Designing a minibinder against a bacterial YdcF family protein

Target, a bacterial YdcF family protein: MIESATYINKLAKFCGKKELEELSQDNLKQHFNLEQVDILVLFGGSILQGGDYLAEAIQNKIAKNYIIVGGYGHTSVSLFEQMEKEIPGITKNISSEAELFAKYLKEKYQLTPDFLEVESTNCGNNITNLLALIAENNLEMNSLLIMQDATMQLRMDATLRKYLLKEIPIINFPTYEVEVLVQNNELVYDSLIPGMWEMERYVSLLMGEIPRLMDNLVGYGPKGKDFIAHVDIPDDVIKAYKALQEIFPASTREANPEFASKQKITYYHRIPKY

Starting minibinder: MEDLSMSELVELIRRLEIAYDKSKSGKIKDILQSQIREAESILLRKIIEKMNGNGGGKNFVLWP

Co-folded model of the target and the binder:
Amino acid sequence: MIESATYINKLAKFCGKKELEELSQDNLKQHFNLEQVDILVLFGGSILQGGDYLAEAIQNKIAKNYIIVGGYGHTSVSLFEQMEKEIPGITKNISSEAELFAKYLKEKYQLTPDFLEVESTNCGNNITNLLALIAENNLEMNSLLIMQDATMQLRMDATLRKYLLKEIPIINFPTYEVEVLVQNNELVYDSLIPGMWEMERYVSLLMGEIPRLMDNLVGYGPKGKDFIAHVDIPDDVIKAYKALQEIFPASTREANPEFASKQKITYYHRIPKY
Amino acid sequence: MEDLSMSELVELIRRLEIAYDKSKSGKIKDILQSQIREAESILLRKIIEKMNGNGGGKNFVLWP
């Protein structure tokens, strides 16, 4: 059980790539020699805490333009339920995650993002729709900060790097950070995050990322489906993944990209789906 | 499709995806998938062209 928590946290640290401790100009200057990024993006998901981080980023003026990306997908029900609990009535007449986060930002913080992208339906089209919005509005994009569900943060970075052939700074700041602990012989989170994944689902999501990130015939890298740029996976992450496969056999089937890639949400660029 | 703007292509792809999901026929799904792939290819090319366009103050760069 303690070994399981150690392996889960190893995957979580890797997948939930975090490159700033604070959403502040001082932290950007210290680590990236920037006062602001050109574009800051919040990708929608089930965890509403991303809206609070977006508000912090706007208040601290760490970007020139703030964009929220997210249409309506199968995980949107959880976000809508949590948002309605936080601010009763907020979901009325709202049909996308991006619009919901924008309303959350306005209601709670009296802040507004610069752009919304509402047509995205899955992980695959989030990036191309974002790039189309940036291009169509002639926005500068010499640096980006991206905020995504921690389980998917690294893969979103790798997705962008496939299209951004110039080595521009892409700064990762996932929408939450948790540690898994053992308490009373059970796996628990170290903090309460509204709408956080159930533990079994969280483990399944993390384990699903590793075979997707592997650059082999079945993965998402250039040697496989060519959905993302190459990702180097450290040996200790591979060992943790393999140990978790033995501990959680049901999650092993869900982690296999061959079975998962038959789902619509595995279409990143649409072209590789064929 | 070449005459569509980037935002029109985004909308077209969305509508084709909905039709794909609602289709029961594998042959119809194949046709729709082919149309989606074509639209995505055109969209990506337009994005790249816009980002690498005129030099007067452009801020988007894609590497080969």

All structures and effects on binding described here were predicted by computation, and none was measured in the laboratory.

Candidate 1. The edits F60W and W63F were predicted to leave the complex about as stable as it was with the starting design, which remained the reference. Both positions lay in the binder's C-terminal loop, where F60 had rested against target M141 and W63 against target L165. The exchanged aromatic rings kept those partners, although the binder moved, its K50 losing a hydrogen bond to target N138 and its M51 losing contact with target M141. These nonpolar target residues apparently accepted either ring.

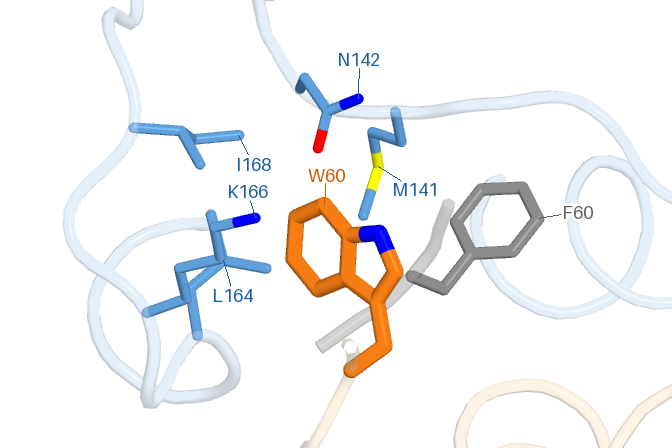
F60W near target M141, L164 and I168, with the old binder laid onto the new pose, the old side chain in gray, the new one in orange and target residues in blue. Only one of the repeated predictions is pictured each time, with dashes for its possible hydrogen bonds; the text counts only contacts that most of the models share.

Candidate 2. E40F, in the binder's second helix, was predicted to destabilize the complex. In the reference, E40 lay against target R270 and formed a salt bridge with it. Phenylalanine has no negative charge to pair with an arginine, so losing that bridge was a plausible cause. The candidate could not be placed reliably on the target, which left the ring's own contacts unknown.

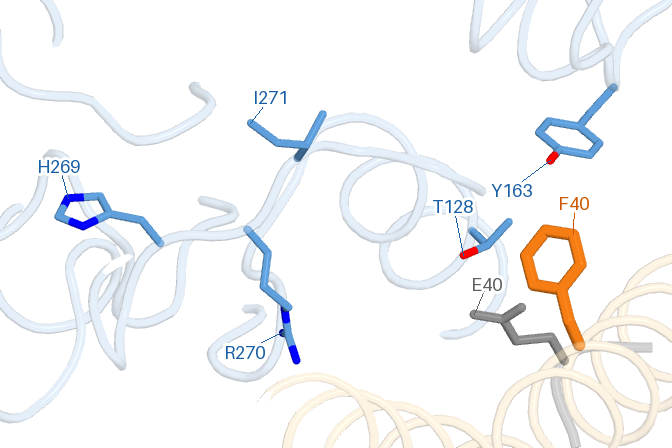
E40F with target T128, Y163, H269 and R270.

Candidate 3. Together, M6A and S41N lowered the predicted stability of the complex. M6, in the binder's first helix, had reached across target A132, A135 and E136, while S41, in the second helix, had no consistent partner. No dependable pose emerged for the candidate. Alanine is probably too short to cover the helical surface that methionine covered, but its effect could not be separated from that of the asparagine.

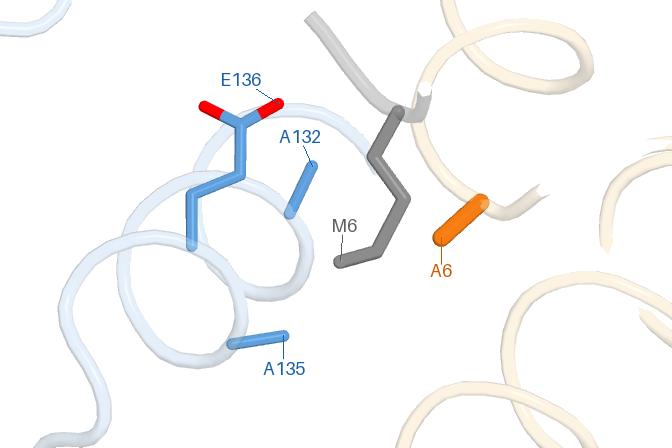
M6A beside target A132, A135 and E136.

Candidate 4. With R14Y and P64Y, the predicted stability was essentially unchanged. R14, in the binder's first helix, had only grazed target E119 and T121, and the tyrosine settled against T121. At the binder's C-terminus, neither proline nor tyrosine held a lasting contact. The pose also shifted, separating binder M51 from target M141, so a gain in one place may have been offset in another.

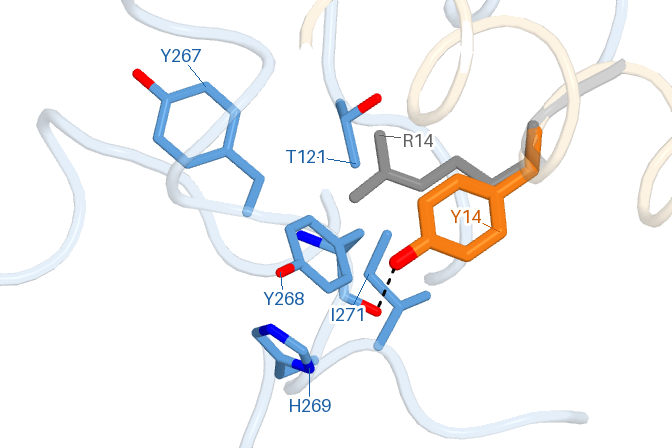
R14Y near target T121, Y267, Y268 and H269, with the old binder superimposed on the new pose.

Candidate 5. The pair R14L and W63L was predicted neither to stabilize nor to destabilize the complex. It removed the binder arginine that brushed target E119 and T121, along with the loop tryptophan that rested on target L165. The binder's placement was too uncertain to show what the leucines touched. Still, the outcome suggested that neither original side chain was essential in this reference.

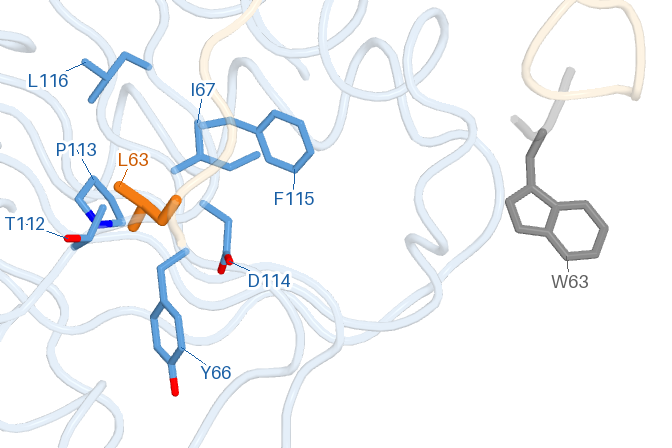
W63L with target Y66, I67, F115 and L116, with the candidate laid onto the earlier design's pose.

Candidate 6. E17W combined with V61Y made little difference to the computed stability. E17, in the binder's first helix, had lain against target R270, and V61, in the binder's loop, had made only glancing contact with target L164. Larger aromatic side chains can bury more surface, but only where the target offers a matching shape. Without a trustworthy pose, there was no evidence that either ring found one.

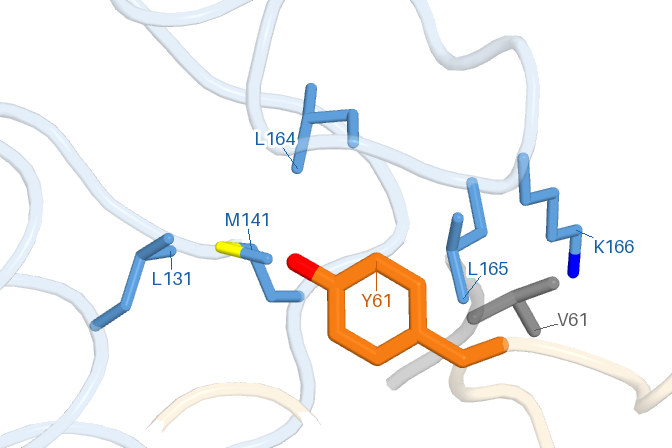
V61Y with target L131, M141, L164 and L165.

Candidate 7. A less stable complex was predicted for I47F. In the reference, this isoleucine of the binder's second helix fitted against L131 and A132 on a target helix. Phenylalanine kept the nonpolar character but replaced a compact, branched side chain with a larger, flat ring. Its contacts could not be established, so a poor fit in size or shape remained an inference.

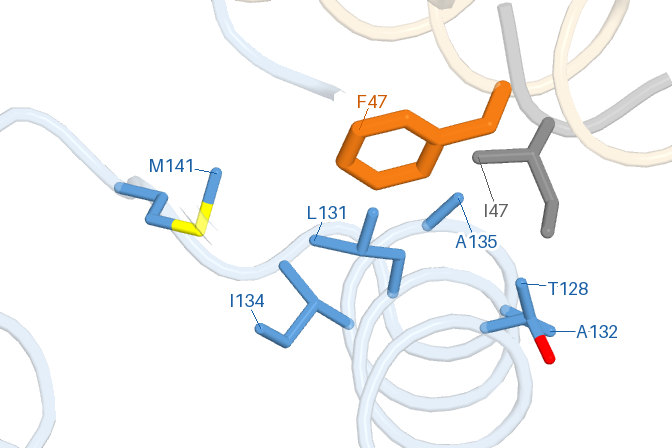
I47F among target T128, L131, A132 and A135.

Candidate 8. I47K, at the same position, was also predicted to destabilize the complex. No reliable arrangement was obtained, but in the reference pose lysine would have brought a charge toward target L131 and A132, whose side chains cannot compensate for the loss of surrounding water. Taken with the phenylalanine result, this suggested that the site preferred a side chain both nonpolar and compact.

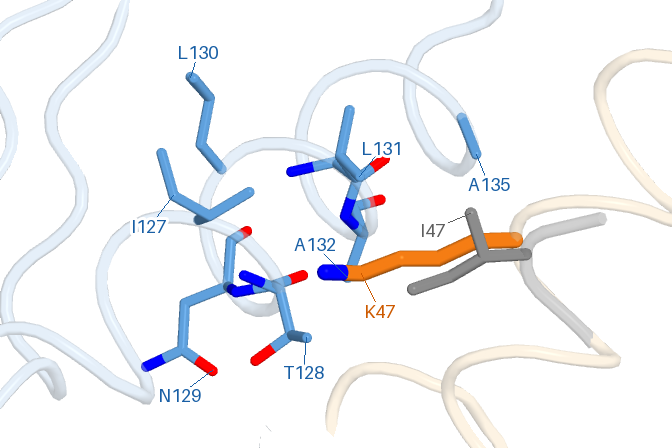
I47K near target T128, L131 and A132, with the candidate superimposed on the earlier design's pose.

Candidate 9. Introducing S41V and L43V into the second helix destabilized the modelled complex. Binder S41 had lacked a regular partner and binder L43 had only skimmed target A132, while the candidate's pose was unresolved. The contacts therefore did not explain the result. Valine branches close to the backbone and suits a helix less well than leucine, so an effect on the binder's own fold was possible.

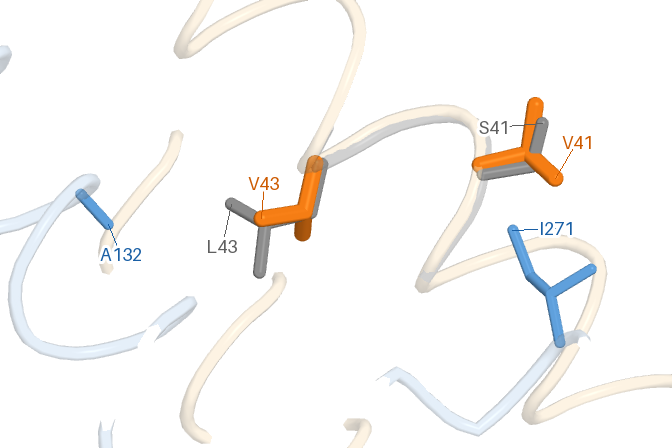
S41V and L43V with target A132 and I271, with the candidate laid onto the earlier design's pose.

Candidate 10. For V10K, the predicted stability stayed close to that of the reference. V10, in the binder's first helix, had sat against target E119 and N129. These polar neighbors might accommodate a lysine more readily than the nonpolar patch facing binder position 47. The new pose was uncertain, however, and no salt bridge to target E119 could be claimed.

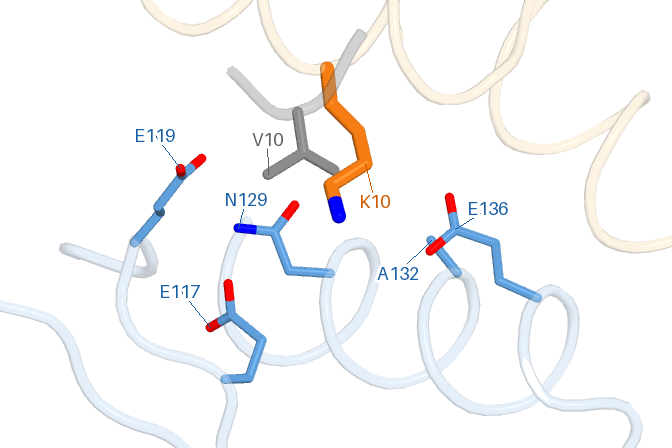
V10K near target E117, E119 and N129.

Candidate 11. The combination of M6E and E40S was predicted to destabilize the complex. Binder M6 had covered target A132, A135 and E136, and a glutamate there risked repulsion from E136. Serine at binder position 40 lacked both the reach and the charge for the salt bridge to target R270. Either edit could have been responsible, and no well-defined pose was available to help distinguish them.

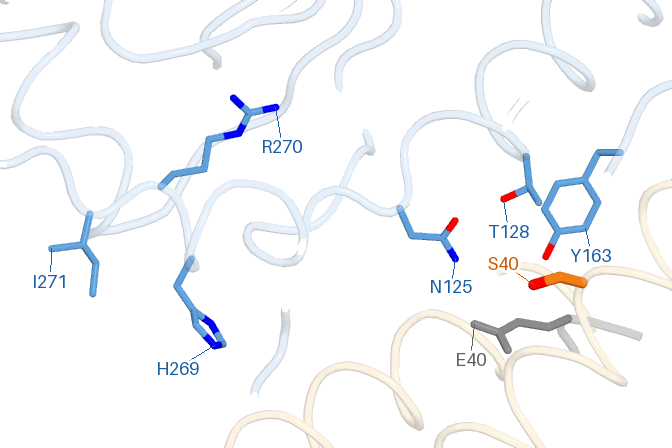
E40S with target N125, T128, Y163 and R270.

Candidate 12. Predicted stability fell when I36H was paired with E40W. Both lay in the binder's second helix, where I36 had made no persistent contact and E40 had paired with target R270. The new side chains could not be located with confidence. Every candidate that replaced E40, whether with phenylalanine, serine or tryptophan, fared worse, which pointed to the missing carboxylate, although only E40F tested the position alone.

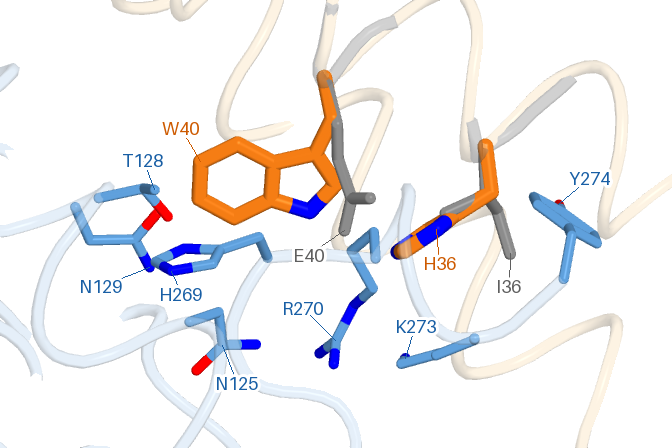
E40W and I36H near target T128, H269, R270 and K273, with the candidate placed on the earlier design's pose.

Candidate 13. I36W and W63Q had no appreciable net effect on the predicted stability. The tryptophan at binder position 36 reached target I271 and K273, whereas isoleucine had had no steady partner. In the binder's loop, glutamine gave up the old contact with target L165 and merely brushed target K162. The binder also moved, breaking the hydrogen bond from its K50 to target N138, so gains and losses may have cancelled.

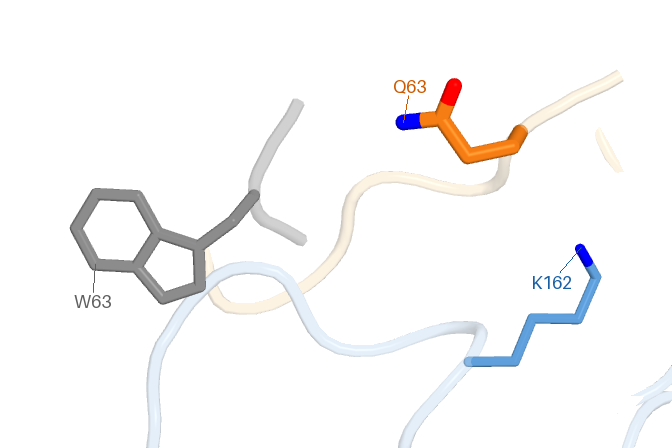
W63Q beside target K162, with the old binder laid onto the new pose.

Candidate 14. S41L left the modelled complex about as stable as before, and the starting design was still the reference. Neither serine nor leucine engaged the target consistently from this point on the second helix. In the shifted pose, binder R14 met target E119 and binder N59 formed a hydrogen bond with target N142. Meanwhile, binder K50 lost its bond to target N138 and binder M51 left target L131. The added nonpolar surface thus came with rearranged contacts but no evident benefit.

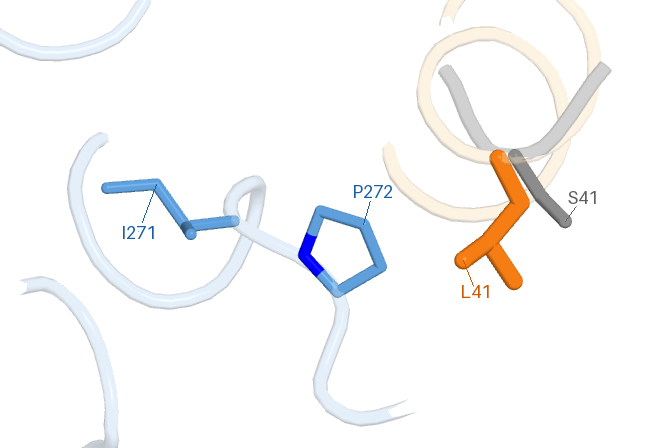
S41L with target I271 and P272.

Candidate 15. The loop edits L62I and W63K were predicted to stabilize the complex, and both were carried forward in a new reference. Previously, binder L62 had rested on target Y163 and binder W63 on target L165. After a change of pose, neither replacement held a steady contact, and binder L44 no longer met target T128. These losses did not explain the gain. In the new arrangement, however, binder N59 and V61 made backbone hydrogen bonds with target L165 and Y163, respectively, so the loop may have found a better path along the target. Neither edit could be credited alone.

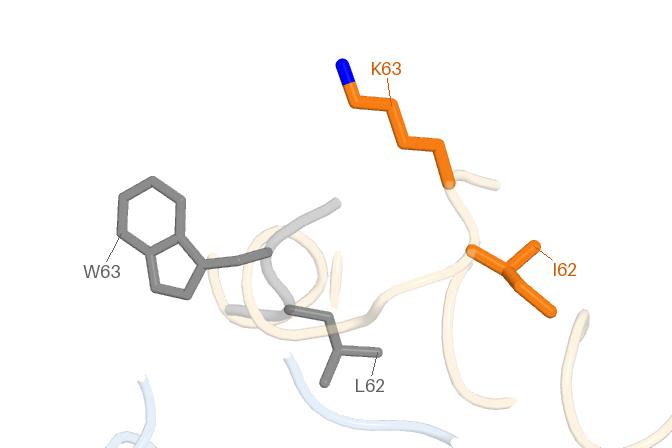
W63K and L62I, with the old binder laid onto the new pose and no target residue near enough to be drawn.

Candidate 16. Made alone on this reference, R14L was predicted to destabilize the complex and was not kept. Here binder R14 lay against target E119 and T121 and formed a salt bridge with E119, whereas the shorter, uncharged leucine scarcely reached either. The binder's loop also slid: V61 took over from N59 the backbone bond to target L165 and gave up its own to target Y163. Binder F60 left target Y163, while binder I62 and K63 met target Y163 and L165, respectively. The contrast with candidates 4 and 5, where replacing R14 alongside another edit was tolerated, suggested that the arginine mattered more once the pose let it engage the glutamate.

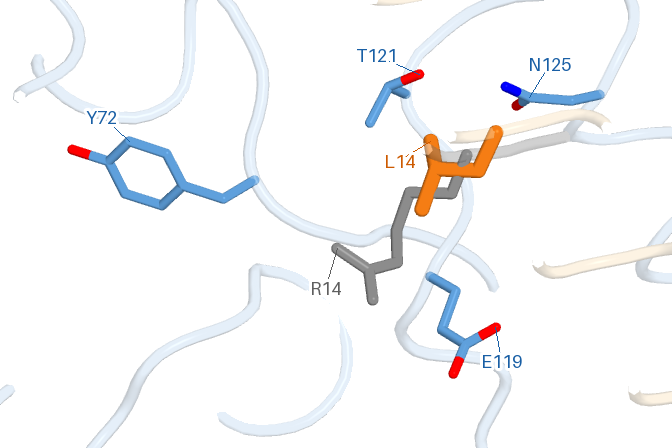
R14L near target Y72, E119, T121 and N125.

Candidate 17. F60S increased the predicted stability of the complex, and this candidate became the reference. The binder's phenylalanine had nestled among target L131, M141, Y163 and L164, whereas serine only brushed target L165. As the pose changed, binder M6 regained contact with target A132 and made a backbone hydrogen bond to target E136. Binder V61 switched its backbone pairing from target Y163 to L165, displacing binder N59, and binder N54 lost a hydrogen bond to target N138. Removing a well-packed ring would usually be costly, but here a small polar residue may have let the loop and first helix seat more favorably.

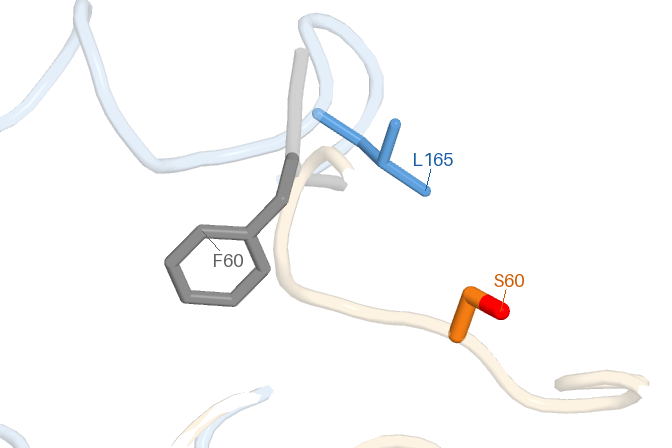
F60S beside target L165, with the old binder superimposed on the new pose.

Candidate 18. E11K together with I62L was predicted to stabilize the complex greatly, and both edits were retained. In the binder's first helix, E11 had had no lasting partner, while lysine lay against target E119. Reversing the charge near that glutamate plausibly helped, although no salt bridge was seen. In the binder's loop, I62 had by now come to rest on target L131, and the restored leucine met target Y163 instead, perhaps because its different branching suited the aromatic ring. Binder V61 lost contact with target I168. How the large gain divided between the two edits was unknown.

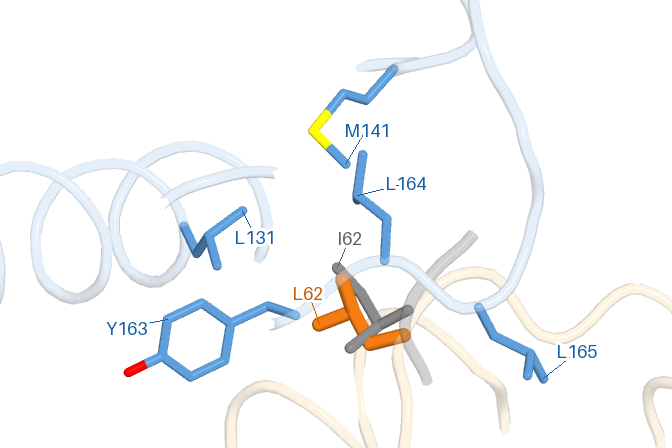
I62L among target L131, M141, Y163, L164 and L165.

Candidate 18 was the best design overall, with a confidently modelled interface and a complex predicted to be far more stable than that of the starting design. It differed from the start by E11K, F60S and W63K, since position 62 had returned to leucine.

Final minibinder: MEDLSMSELVKLIRRLEIAYDKSKSGKIKDILQSQIREAESILLRKIIEKMNGNGGGKNSVLKP

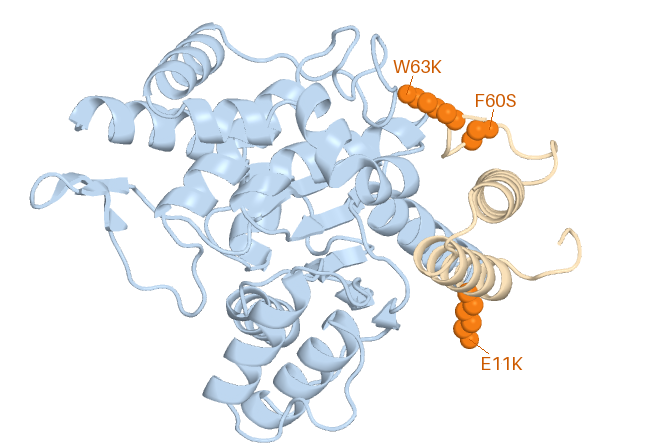
The whole final complex, with the target in pale blue, the binder in pale orange and the side chains that differ from the start as orange spheres.

For this target, the predictions favored nonpolar binder side chains along the helix bearing target L131, A132 and A135. In the final design, binder M6 covered target A132, A135 and E136, binder I47 fitted against target L131 and A132, and binder M51 met target A135 and M141. Nearby, binder L44 rested on target Y163. Polar side chains complemented this packing, with hydrogen bonds from binder S7 to target E136 and from binder K50 to target N138.

Around target E119, the predictions leaned toward long, positively charged side chains. Binder K11 joined V10 against that glutamate, while binder R14, which had bridged to it in an earlier pose, ended against target T121. An acidic residue at binder position 40 was favored in the starting design, probably for its pairing with target R270, although that pairing was not among the final contacts.

Along target K162 to L165, the favored binder loop combined backbone pairing with side-chain packing. It had a small serine at position 60, a backbone bond from V61 to target L165, and a leucine at position 62 against target Y163. Its K63 formed hydrogen bonds to the backbone of target K162 and Y163 and lay along target Y163, L164 and L165.

The predictions argued against an aromatic ring or a positive charge at binder position 47, and against removing binder E40 or R14 where either formed a salt bridge. More tentatively, because these edits came in pairs, they discouraged a short or acidic replacement for binder M6 and valines at binder positions 41 and 43. Added bulk offered no general advantage, as no candidate that introduced an aromatic side chain was predicted to stabilize the complex.